Target: a bacterial transcriptional repressor.

Target sequence: MAKTSTSLRRSDEGREALRERLQAKGYHLTRQRMAVYEALSRIPHHPTAEEVFLAVKKRLPRISLATVYKNLEALVQCGAAAKLTYGGDSARYDIRTDHHDHVRCLRCGKIWDIEPRAGSSRVTPMELPKGFQVLECRVEFVGYCRSCRR

Starting binder sequence: SKKEEVEEQRKKFNQLMKLFKEALKKGGGDLKKAREEFLKEAKKFIKKKGGDPDLMMFMHTLAFYLKNGKNPEEALKLAKEDKKLFLKDMEEQ

The predicted pose of the binder on its target:
């Protein structure tokens, strides 16, 4: 590896990588789309489109919620974001696109990333339907966050 | 063309706005009830239109204003403004 993780602090390199991903899918990198991407990257609990909208509106007061949804969808289509639909009506969005595990609060709906412990392995149930092809395995822990516990 | 795309979306969004207004009326001032009615009818309409992603997206924005509006008049005002801003953005793109 010629570069360290510090050179990837969403600098001009990160912006250019995003532009290239968007262009590969026929999208342009616009000021609105960049603002949505930046807001998504700053919110740590995997926001809904509405939470992204409230953050972006502070910087772009004339942006519509519909535009925010459209920009989030473009980011998902080009692989710059992931859409999380676990256990709820509202989709949540994750700037991180690699497969990883989550915890989700049943009361507020917030989702946090968790990392596997180094060297650990995960035992999956062995009873799959006959002929079922496994493409991925995701682990979600469901409970109550500190703020939502009584 | 861009003009034709914007006009087509305007027509579709106008139909969702019609359903939104009807849901507000049926809700009788109760935005939670209006939201439930709106989502039911909007999902039927969108299914008939092949699950158009732009319609799904706009349905969610309208449902948000029913959830977060103070009253039916405010919810309608926010919905109309959101439609106007989105179509303007689309025209400029």
């Amino acid at each position: 590896m010629a570069k360290t993780s510090t050179s990837l602090r969403r600098s001009d390199e990160g912006r250019e990588a995003l532009r290239e991903r968007l262009q590969a899918k026929g999208y342009h990198l616009t000021r609105q789309r960049m603002a949505v991407y930046e807001a998504l990257s700053r919110i740590p609990h995997h926001p809904t489109a509405e939470e992204v909208f409230l953050a972006v509106k502070k910087r772009l007061p004339r942006i519509s919620l519909a535009t925010v949804y459209k920009n989030l969808e473009a980011l998902v289509q080009c692989g710059a974001a992931a859409k999380l639909t676990y256990g709820g009506d509202s989709a949540r969005y994750d700037i991180r696109t690699d497969h990883h595990d989550h915890v989700r609060c049943l009361r507020c709906g917030k989702i946090w990333d968790i990392e596997p412990r180094a060297g650990s392995s995960r035992v999956t149930p062995m009873e799959l339907p006959k002929g079922f092809q496994v493409l991925e395995c995701r682990v979600e822990f469901v409970g109550y966050c500190r703020s939502c516990r009584r | 063309s861009k003009k034709e795309e914007v006009e087509e979306q305007r027509k579709k969004f106008n139909q969702l706005m019609k359903l939104f207004k009807e849901a507000l009326k049926k809700g009788g001032g109760d935005l939670k009830k209006a939201r439930e009615e709106f989502l039911k009818e909007a999902k039927k309409f969108i299914k008939k239109k092949g699950g158009d992603p732009d319609l799904m997206m706009f349905m969610h924005t309208l449902a948000f204003y029913l959830k977060n509006g103070k009253n039916p008049e405010e919810a309608l005002k926010l919905a109309k403004e959101d439609k106007k801003l989105f179509l303007k953005d689309m025209e400029e793109q």

All structures and binding outcomes described here came from computational prediction, not from laboratory measurement.

## Trial 1: Positions 57 and 85

The starting design served as the first reference, the best design so far against which a trial was judged. Two binder mutations were made: Met57 to Asp in helix 3 and Leu85 to Phe in helix 4. Met57 had rested against the target's Ala66 and Tyr69, and Leu85 against its Arg62 and Ser64.

The pair was predicted to weaken binding greatly and was not kept. The variant had no dependable placement on the target, so its contacts could not be read. A charge on a largely nonpolar patch or a bulky ring in place of leucine could each have been responsible.

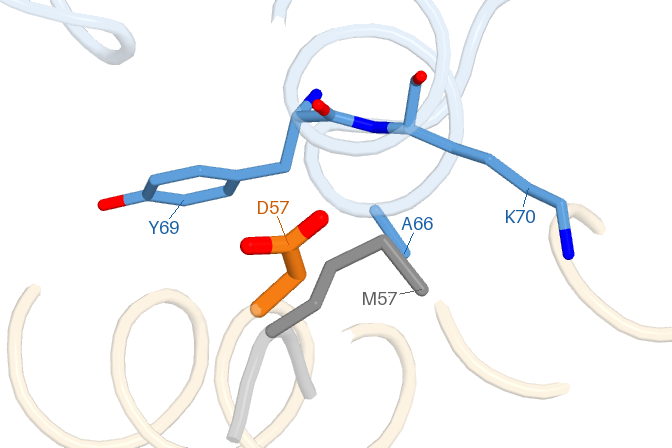
Met57 to Asp, overlaid on the earlier pose near target Ala66, Tyr69 and Lys70, with the old side chain gray, the new one orange and target residues blue. Only one of the repeated predictions is pictured each time, with dashes for its possible hydrogen bonds; the description keeps to bonds found in a majority of the models.

## Trial 2: Positions 64 and 82

Binder Phe64 was changed to Leu and Asp82 to Asn. Phe64, in helix 3, had lain against the target's Glu50 and Leu65. Asp82, in helix 4, had touched target Ser64 and hydrogen-bonded to the backbone of Leu65.

Computationally, this binder bound very unfavorably compared with the reference, and it was dropped. No reliable pose emerged. It had given up both an aromatic ring and a negative charge, and the two losses could not be told apart.

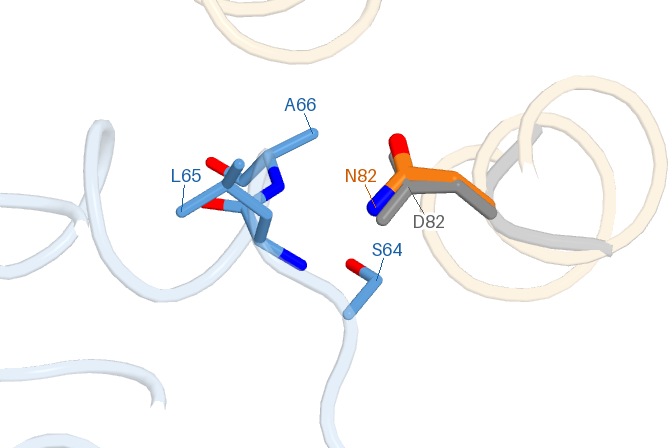
Asp82 to Asn, overlaid on the earlier pose beside target Ser64, Leu65 and Ala66.

## Trial 3: Position 85

Leu85 to Phe was tried alone, replacing the binder side chain that met the target's Arg62 and Ser64.

The prediction was that engagement with the target would be severely impaired, and Leu85 stayed. The binder's position became uncertain, perhaps because a rigid ring could not fit where leucine did. This mutation was therefore enough to account for trial 1, leaving the effect of Asp57 unknown.

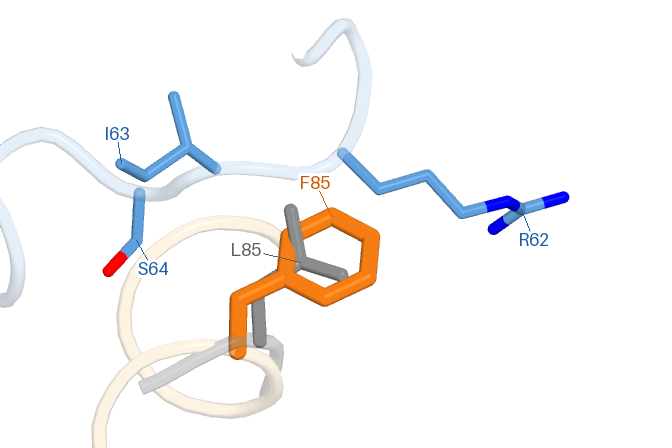
Leu85 to Phe, superimposed on the earlier pose with target Arg62, Ile63 and Ser64.

## Trial 4: Position 89

The mutation was Asp89 to Lys, in binder helix 4. The aspartate had formed hydrogen bonds with the target's Gln32 and Thr67.

Predicted binding after the mutation was far worse than that of the reference, which was retained. There was no trustworthy complex to inspect. Lysine cannot accept hydrogen bonds as aspartate does, and its long, positive side chain may have been unwelcome near the target's Arg62 and Lys70.

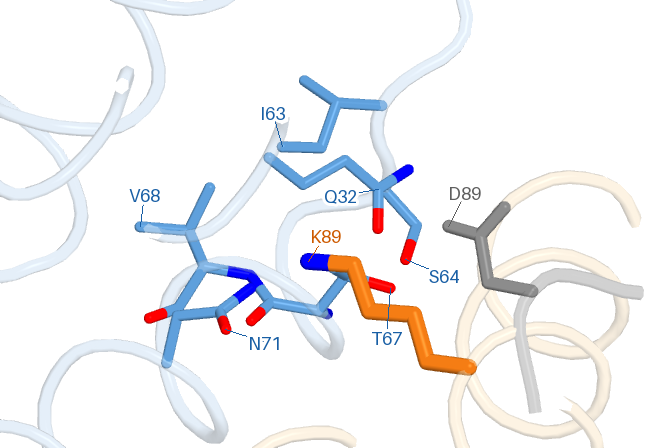
Asp89 to Lys on the earlier pose, among target residues including Gln32, Thr67 and Asn71.

## Trial 5: Position 82

Binder Asp82, which touched target Ser64 and bonded to the Leu65 backbone, was changed to His.

In the prediction, the mutation appeared to compromise binding, and it was set aside. The variant did not settle into a clear pose. Target Leu65 lies at the start of a helix, where exposed backbone NH groups tend to favor a negative partner, and a mostly neutral ring was probably a poor substitute.

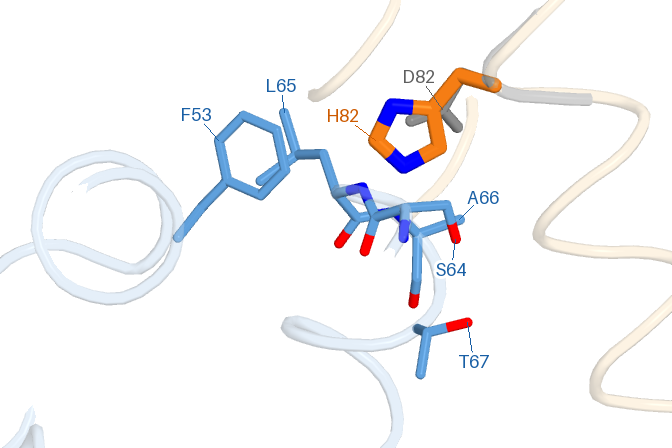
Asp82 to His, overlaid on the earlier pose near target Ser64, Leu65, Ala66 and Thr67.

## Trial 6: Position 57

Met57 to Leu exchanged one hydrophobic binder residue for another at the contact with the target's Ala66 and Tyr69.

The mutation weakened predicted binding, so Met57 remained. The new contacts could not be assigned with confidence. Hydrophobicity alone seemed insufficient, and the longer, unbranched methionine may have followed this surface more closely.

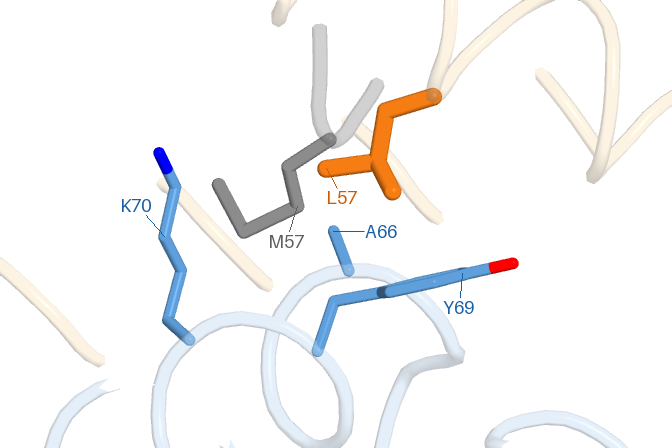
Met57 to Leu beside target Ala66, Tyr69 and Lys70.

## Trial 7: Positions 82 and 86

Asp82 to Asn was combined with Phe86 to Trp, both in binder helix 4. Asp82 had held the backbone of target Leu65 and touched Ser64, while Phe86 had covered the target's Ala66, Thr67 and Lys70.

As modelled, the double mutant bound much less favorably than the reference and was discarded. Its placement was unresolved. The lost charge, the larger ring or both might have been the cause.

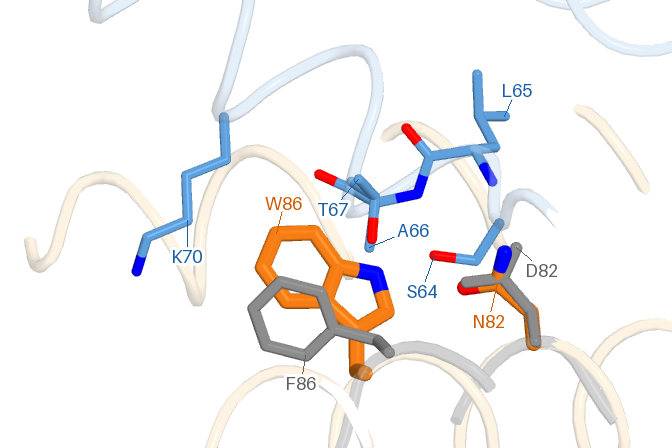
Phe86 to Trp and Asp82 to Asn, superimposed on the earlier pose with target Ser64 through Thr67 and Lys70.

## Trial 8: Position 86

Phe86 to Leu put a smaller, nonaromatic binder side chain at the site facing target Ala66, Thr67 and Lys70.

With leucine here, engagement was expected to be impaired, and Phe86 was kept. No convincing binding arrangement was found. Leucine probably covered less of the target helix than the broad phenyl ring had.

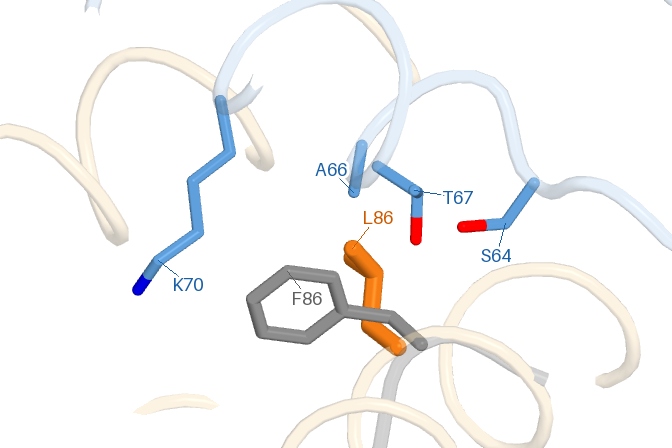
Phe86 to Leu on the earlier pose, near target Ser64, Ala66, Thr67 and Lys70.

## Trial 9: Position 82

Asp82 to Arg reversed the charge of the binder residue next to target Ser64 and the Leu65 backbone.

Computed binding was much worse than that of the reference, and the mutation was rejected. The pose was again indeterminate. Arginine is bulky and donates hydrogen bonds, a likely mismatch for backbone NH groups that need an acceptor.

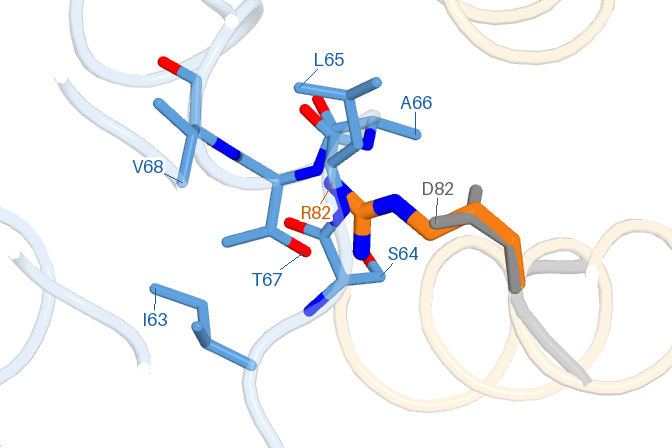
Asp82 to Arg, overlaid on the earlier pose alongside target Ile63 through Val68.

## Trial 10: Position 82

Asp82 to Glu lengthened the binder side chain by one carbon and kept its charge. The aspartate had contacted target Ser64 and the backbone of Leu65.

The mutation appeared to boost predicted binding greatly, and this variant became the reference. Glu82 lay against target Ser64 and Leu65 and hydrogen-bonded to the backbone of both Leu65 and Ala66. Elsewhere, binder Phe58 gained contact with target Ala66, and binder Phe64 with target Phe53. The extra reach probably let the carboxylate cap the target helix more fully, an interaction that Asn, His and Arg would have been less suited to make.

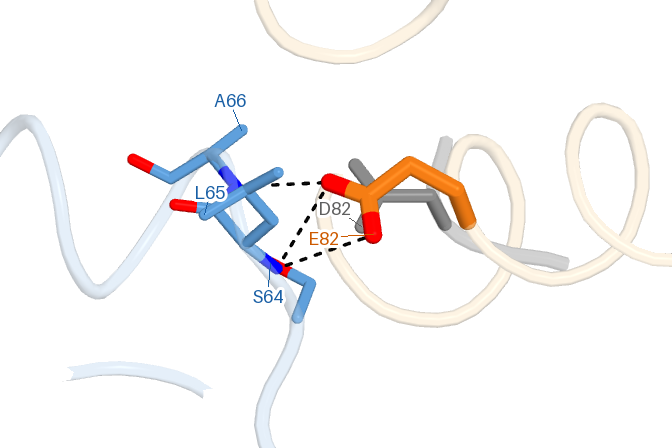
Asp82 to Glu with target Ser64, Leu65 and Ala66.

## Trial 11: Position 65

Binder Tyr65, in helix 3, was changed to Asp. The tyrosine had only grazed the target's Phe53 and Leu65.

The mutation was predicted to weaken binding sharply and was not adopted. It left no well-defined complex, and so light a contact hardly explained the size of the effect. Aspartate may have been costly beside a hydrophobic patch, or may have destabilized the binder's own helix.

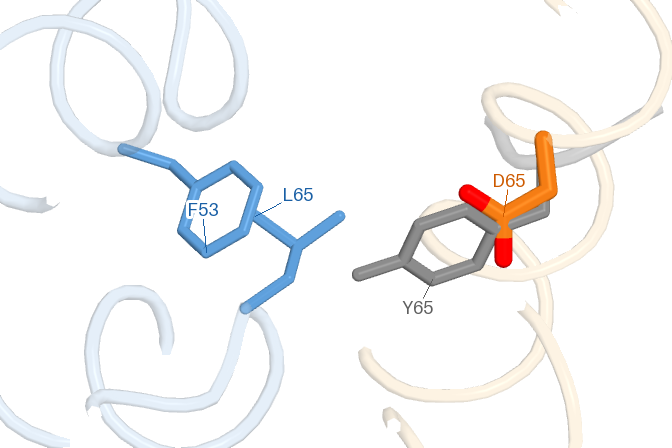
Tyr65 to Asp, superimposed on the earlier pose near target Phe53 and Leu65.

## Trial 12: Positions 85 and 93

Leu85 to Phe was paired with Gln93 to Asn. In the current reference, binder Leu85 touched target Arg62, while Gln93, at the binder's C-terminus, had no lasting target contact.

Computationally, the variant compared very unfavorably with the reference and was dropped. It could not be placed reliably. Given trial 3, Phe85 was the likelier cause, and having Glu82 did not make up for the changes.

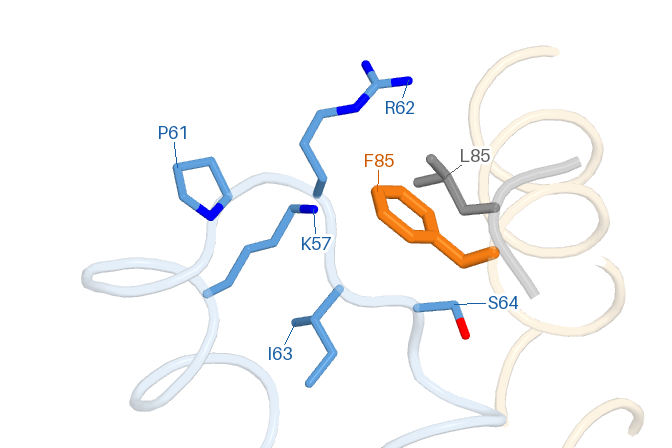
Leu85 to Phe on the earlier pose, with target Lys57 and Pro61 through Ser64.

## Trial 13: Positions 85 and 86

The neighboring binder mutations Leu85 to Phe and Phe86 to His were made together. Leu85 had met target Arg62, and Phe86 had lain across target Ala66, Thr67 and Lys70.

Engagement was predicted to be heavily impaired, so the reference stood. No credible pose was obtained. Histidine offered a smaller, more polar ring, but its own effect was obscured by Phe85, which had already been damaging alone.

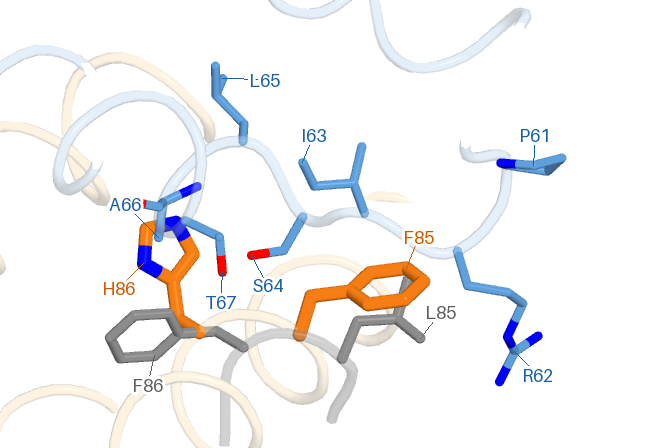
Phe86 to His and Leu85 to Phe, overlaid on the earlier pose along target Pro61 through Thr67.

## Trial 14: Positions 89 and 93

Binder Asp89 was changed to Asn, and Gln93 to Asn. Asp89 had hydrogen-bonded to the target's Gln32 and Thr67, whereas Gln93 had no consistent partner.

Predicted binding was better than that of the reference, and both mutations were carried forward alongside Glu82. The binder shifted on the target. Asn89 rested against target Lys70 instead of making the old hydrogen bonds, and Asn93 stayed unengaged.

In helix 3, binder Met56 reached target Gly88, and binder His60 hydrogen-bonded to that glycine's backbone. Binder Met57 traded target Ala66 and Lys70 for Glu73, and the salt bridge from binder Asp54 to target Lys70 was lost. A small, neutral residue at 89 may have freed the binder to lean toward the Gly88 loop without adding lysine's bulk and charge, although neither mutation was tested alone.

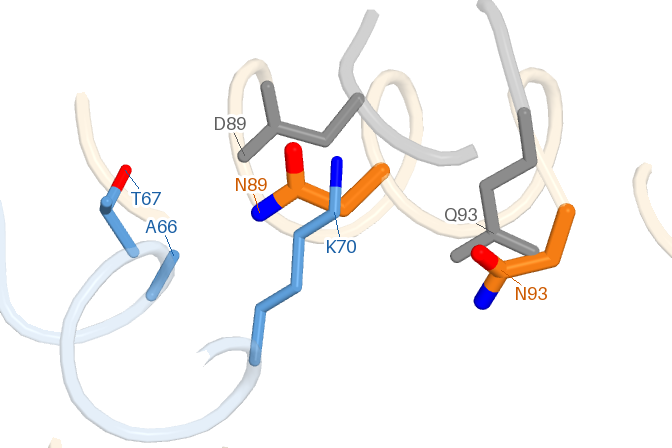
Asp89 to Asn and Gln93 to Asn, with the old binder laid onto the new pose near target Ala66, Thr67 and Lys70.

## Trial 15: Positions 60 and 61

His60 to Lys and Thr61 to Ala were made in binder helix 3. His60 had hydrogen-bonded to the target's Gly88 backbone and Ser90, and had lain against target Asp89 and Ser90. Thr61 had touched target Leu65.

In the prediction, the pair appeared to be about neutral, and the reference was left unchanged. The pose moved again, with Lys60 against target Tyr69 and Ala61 against target Leu65, Ala66 and Tyr69. Binder Asp54 recovered its salt bridge to target Lys70, and Met57 regained target Ala66 and Lys70. Meanwhile, binder Met56 left target Gly88, and Phe64 lost target Phe53 and Leu54. The gains along the target helix seemed to offset these losses and that of the His60 hydrogen bonds.

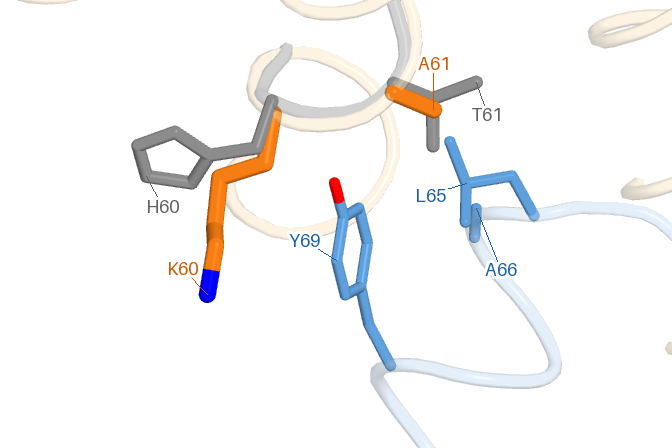
His60 to Lys and Thr61 to Ala, with the old binder laid onto the new pose beside target Leu65, Ala66 and Tyr69.

## Trial 16: Position 64

Phe64 to Tyr added a hydroxyl to the binder ring that sat against the target's Glu50, Phe53, Leu54 and Leu65.

The mutation greatly weakened computed binding and was not kept. Tyr64 touched the same target residues, but binder His60 lost its bond to the target Gly88 backbone, and Met57 lost target Glu73. Binder Asp54 gained a hydrogen bond to target Tyr69, and Met57 a contact with target Ala49. These exchanges did not fully explain so large an effect. The hydroxyl may have been hard to accommodate in a mostly hydrophobic site.

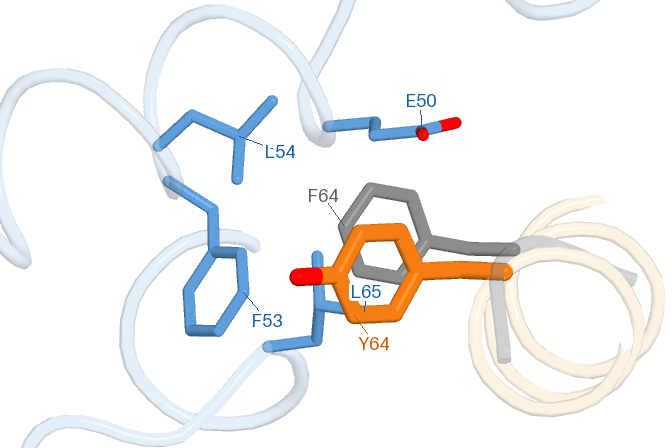
Phe64 to Tyr among target Glu50, Phe53, Leu54 and Leu65.

## The resulting design

The best design overall came from trial 14 and carried Asp82 to Glu, Asp89 to Asn and Gln93 to Asn. It was predicted to bind far better than the starting design, with a confidently modelled interface.

Final binder sequence: SKKEEVEEQRKKFNQLMKLFKEALKKGGGDLKKAREEFLKEAKKFIKKKGGDPDLMMFMHTLAFYLKNGKNPEEALKLAKEEKKLFLKNMEEN

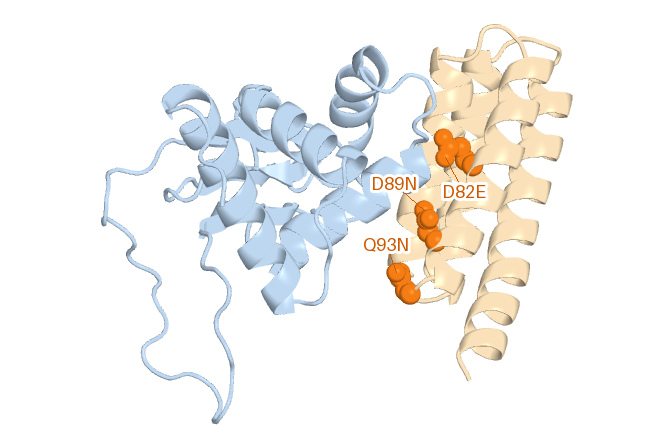
The whole final complex, with the target pale blue, the binder pale orange and side chains that differ from the start as orange spheres.

## What the predictions favored

The interface was carried by binder helices 3 and 4. The clearest preference was for glutamate at binder position 82, long enough to bring a negative charge to the backbone of target Leu65 and Ala66. Around it, the predictions favored specific nonpolar shapes on the binder: Phe64 against target Phe53, Leu54 and Leu65, Phe86 against target Ala66 and Tyr69, and a flexible Met57 against target Tyr69 and Glu73. Binder Tyr65 and Leu85 were also worth keeping, although Leu85 made no steady contact in the final complex.

The polar edges allowed more choice. Binder His60 bonded to the target's Gly88 to Ser90 loop, but could be replaced together with Thr61 at no evident predicted cost. A small, neutral Asn89 was favored in company with Asn93, and it joined binder Glu92, which formed a salt bridge, at target Lys70.

The binder substitutions to avoid, according to the predictions, were His or Arg at 82, Lys at 89, Phe at 85, Tyr at 64, Asp at 65, and Leu at 57 or 86. Even conservative swaps could be costly, so this target appeared to ask for close shape matching as well as the right chemistry.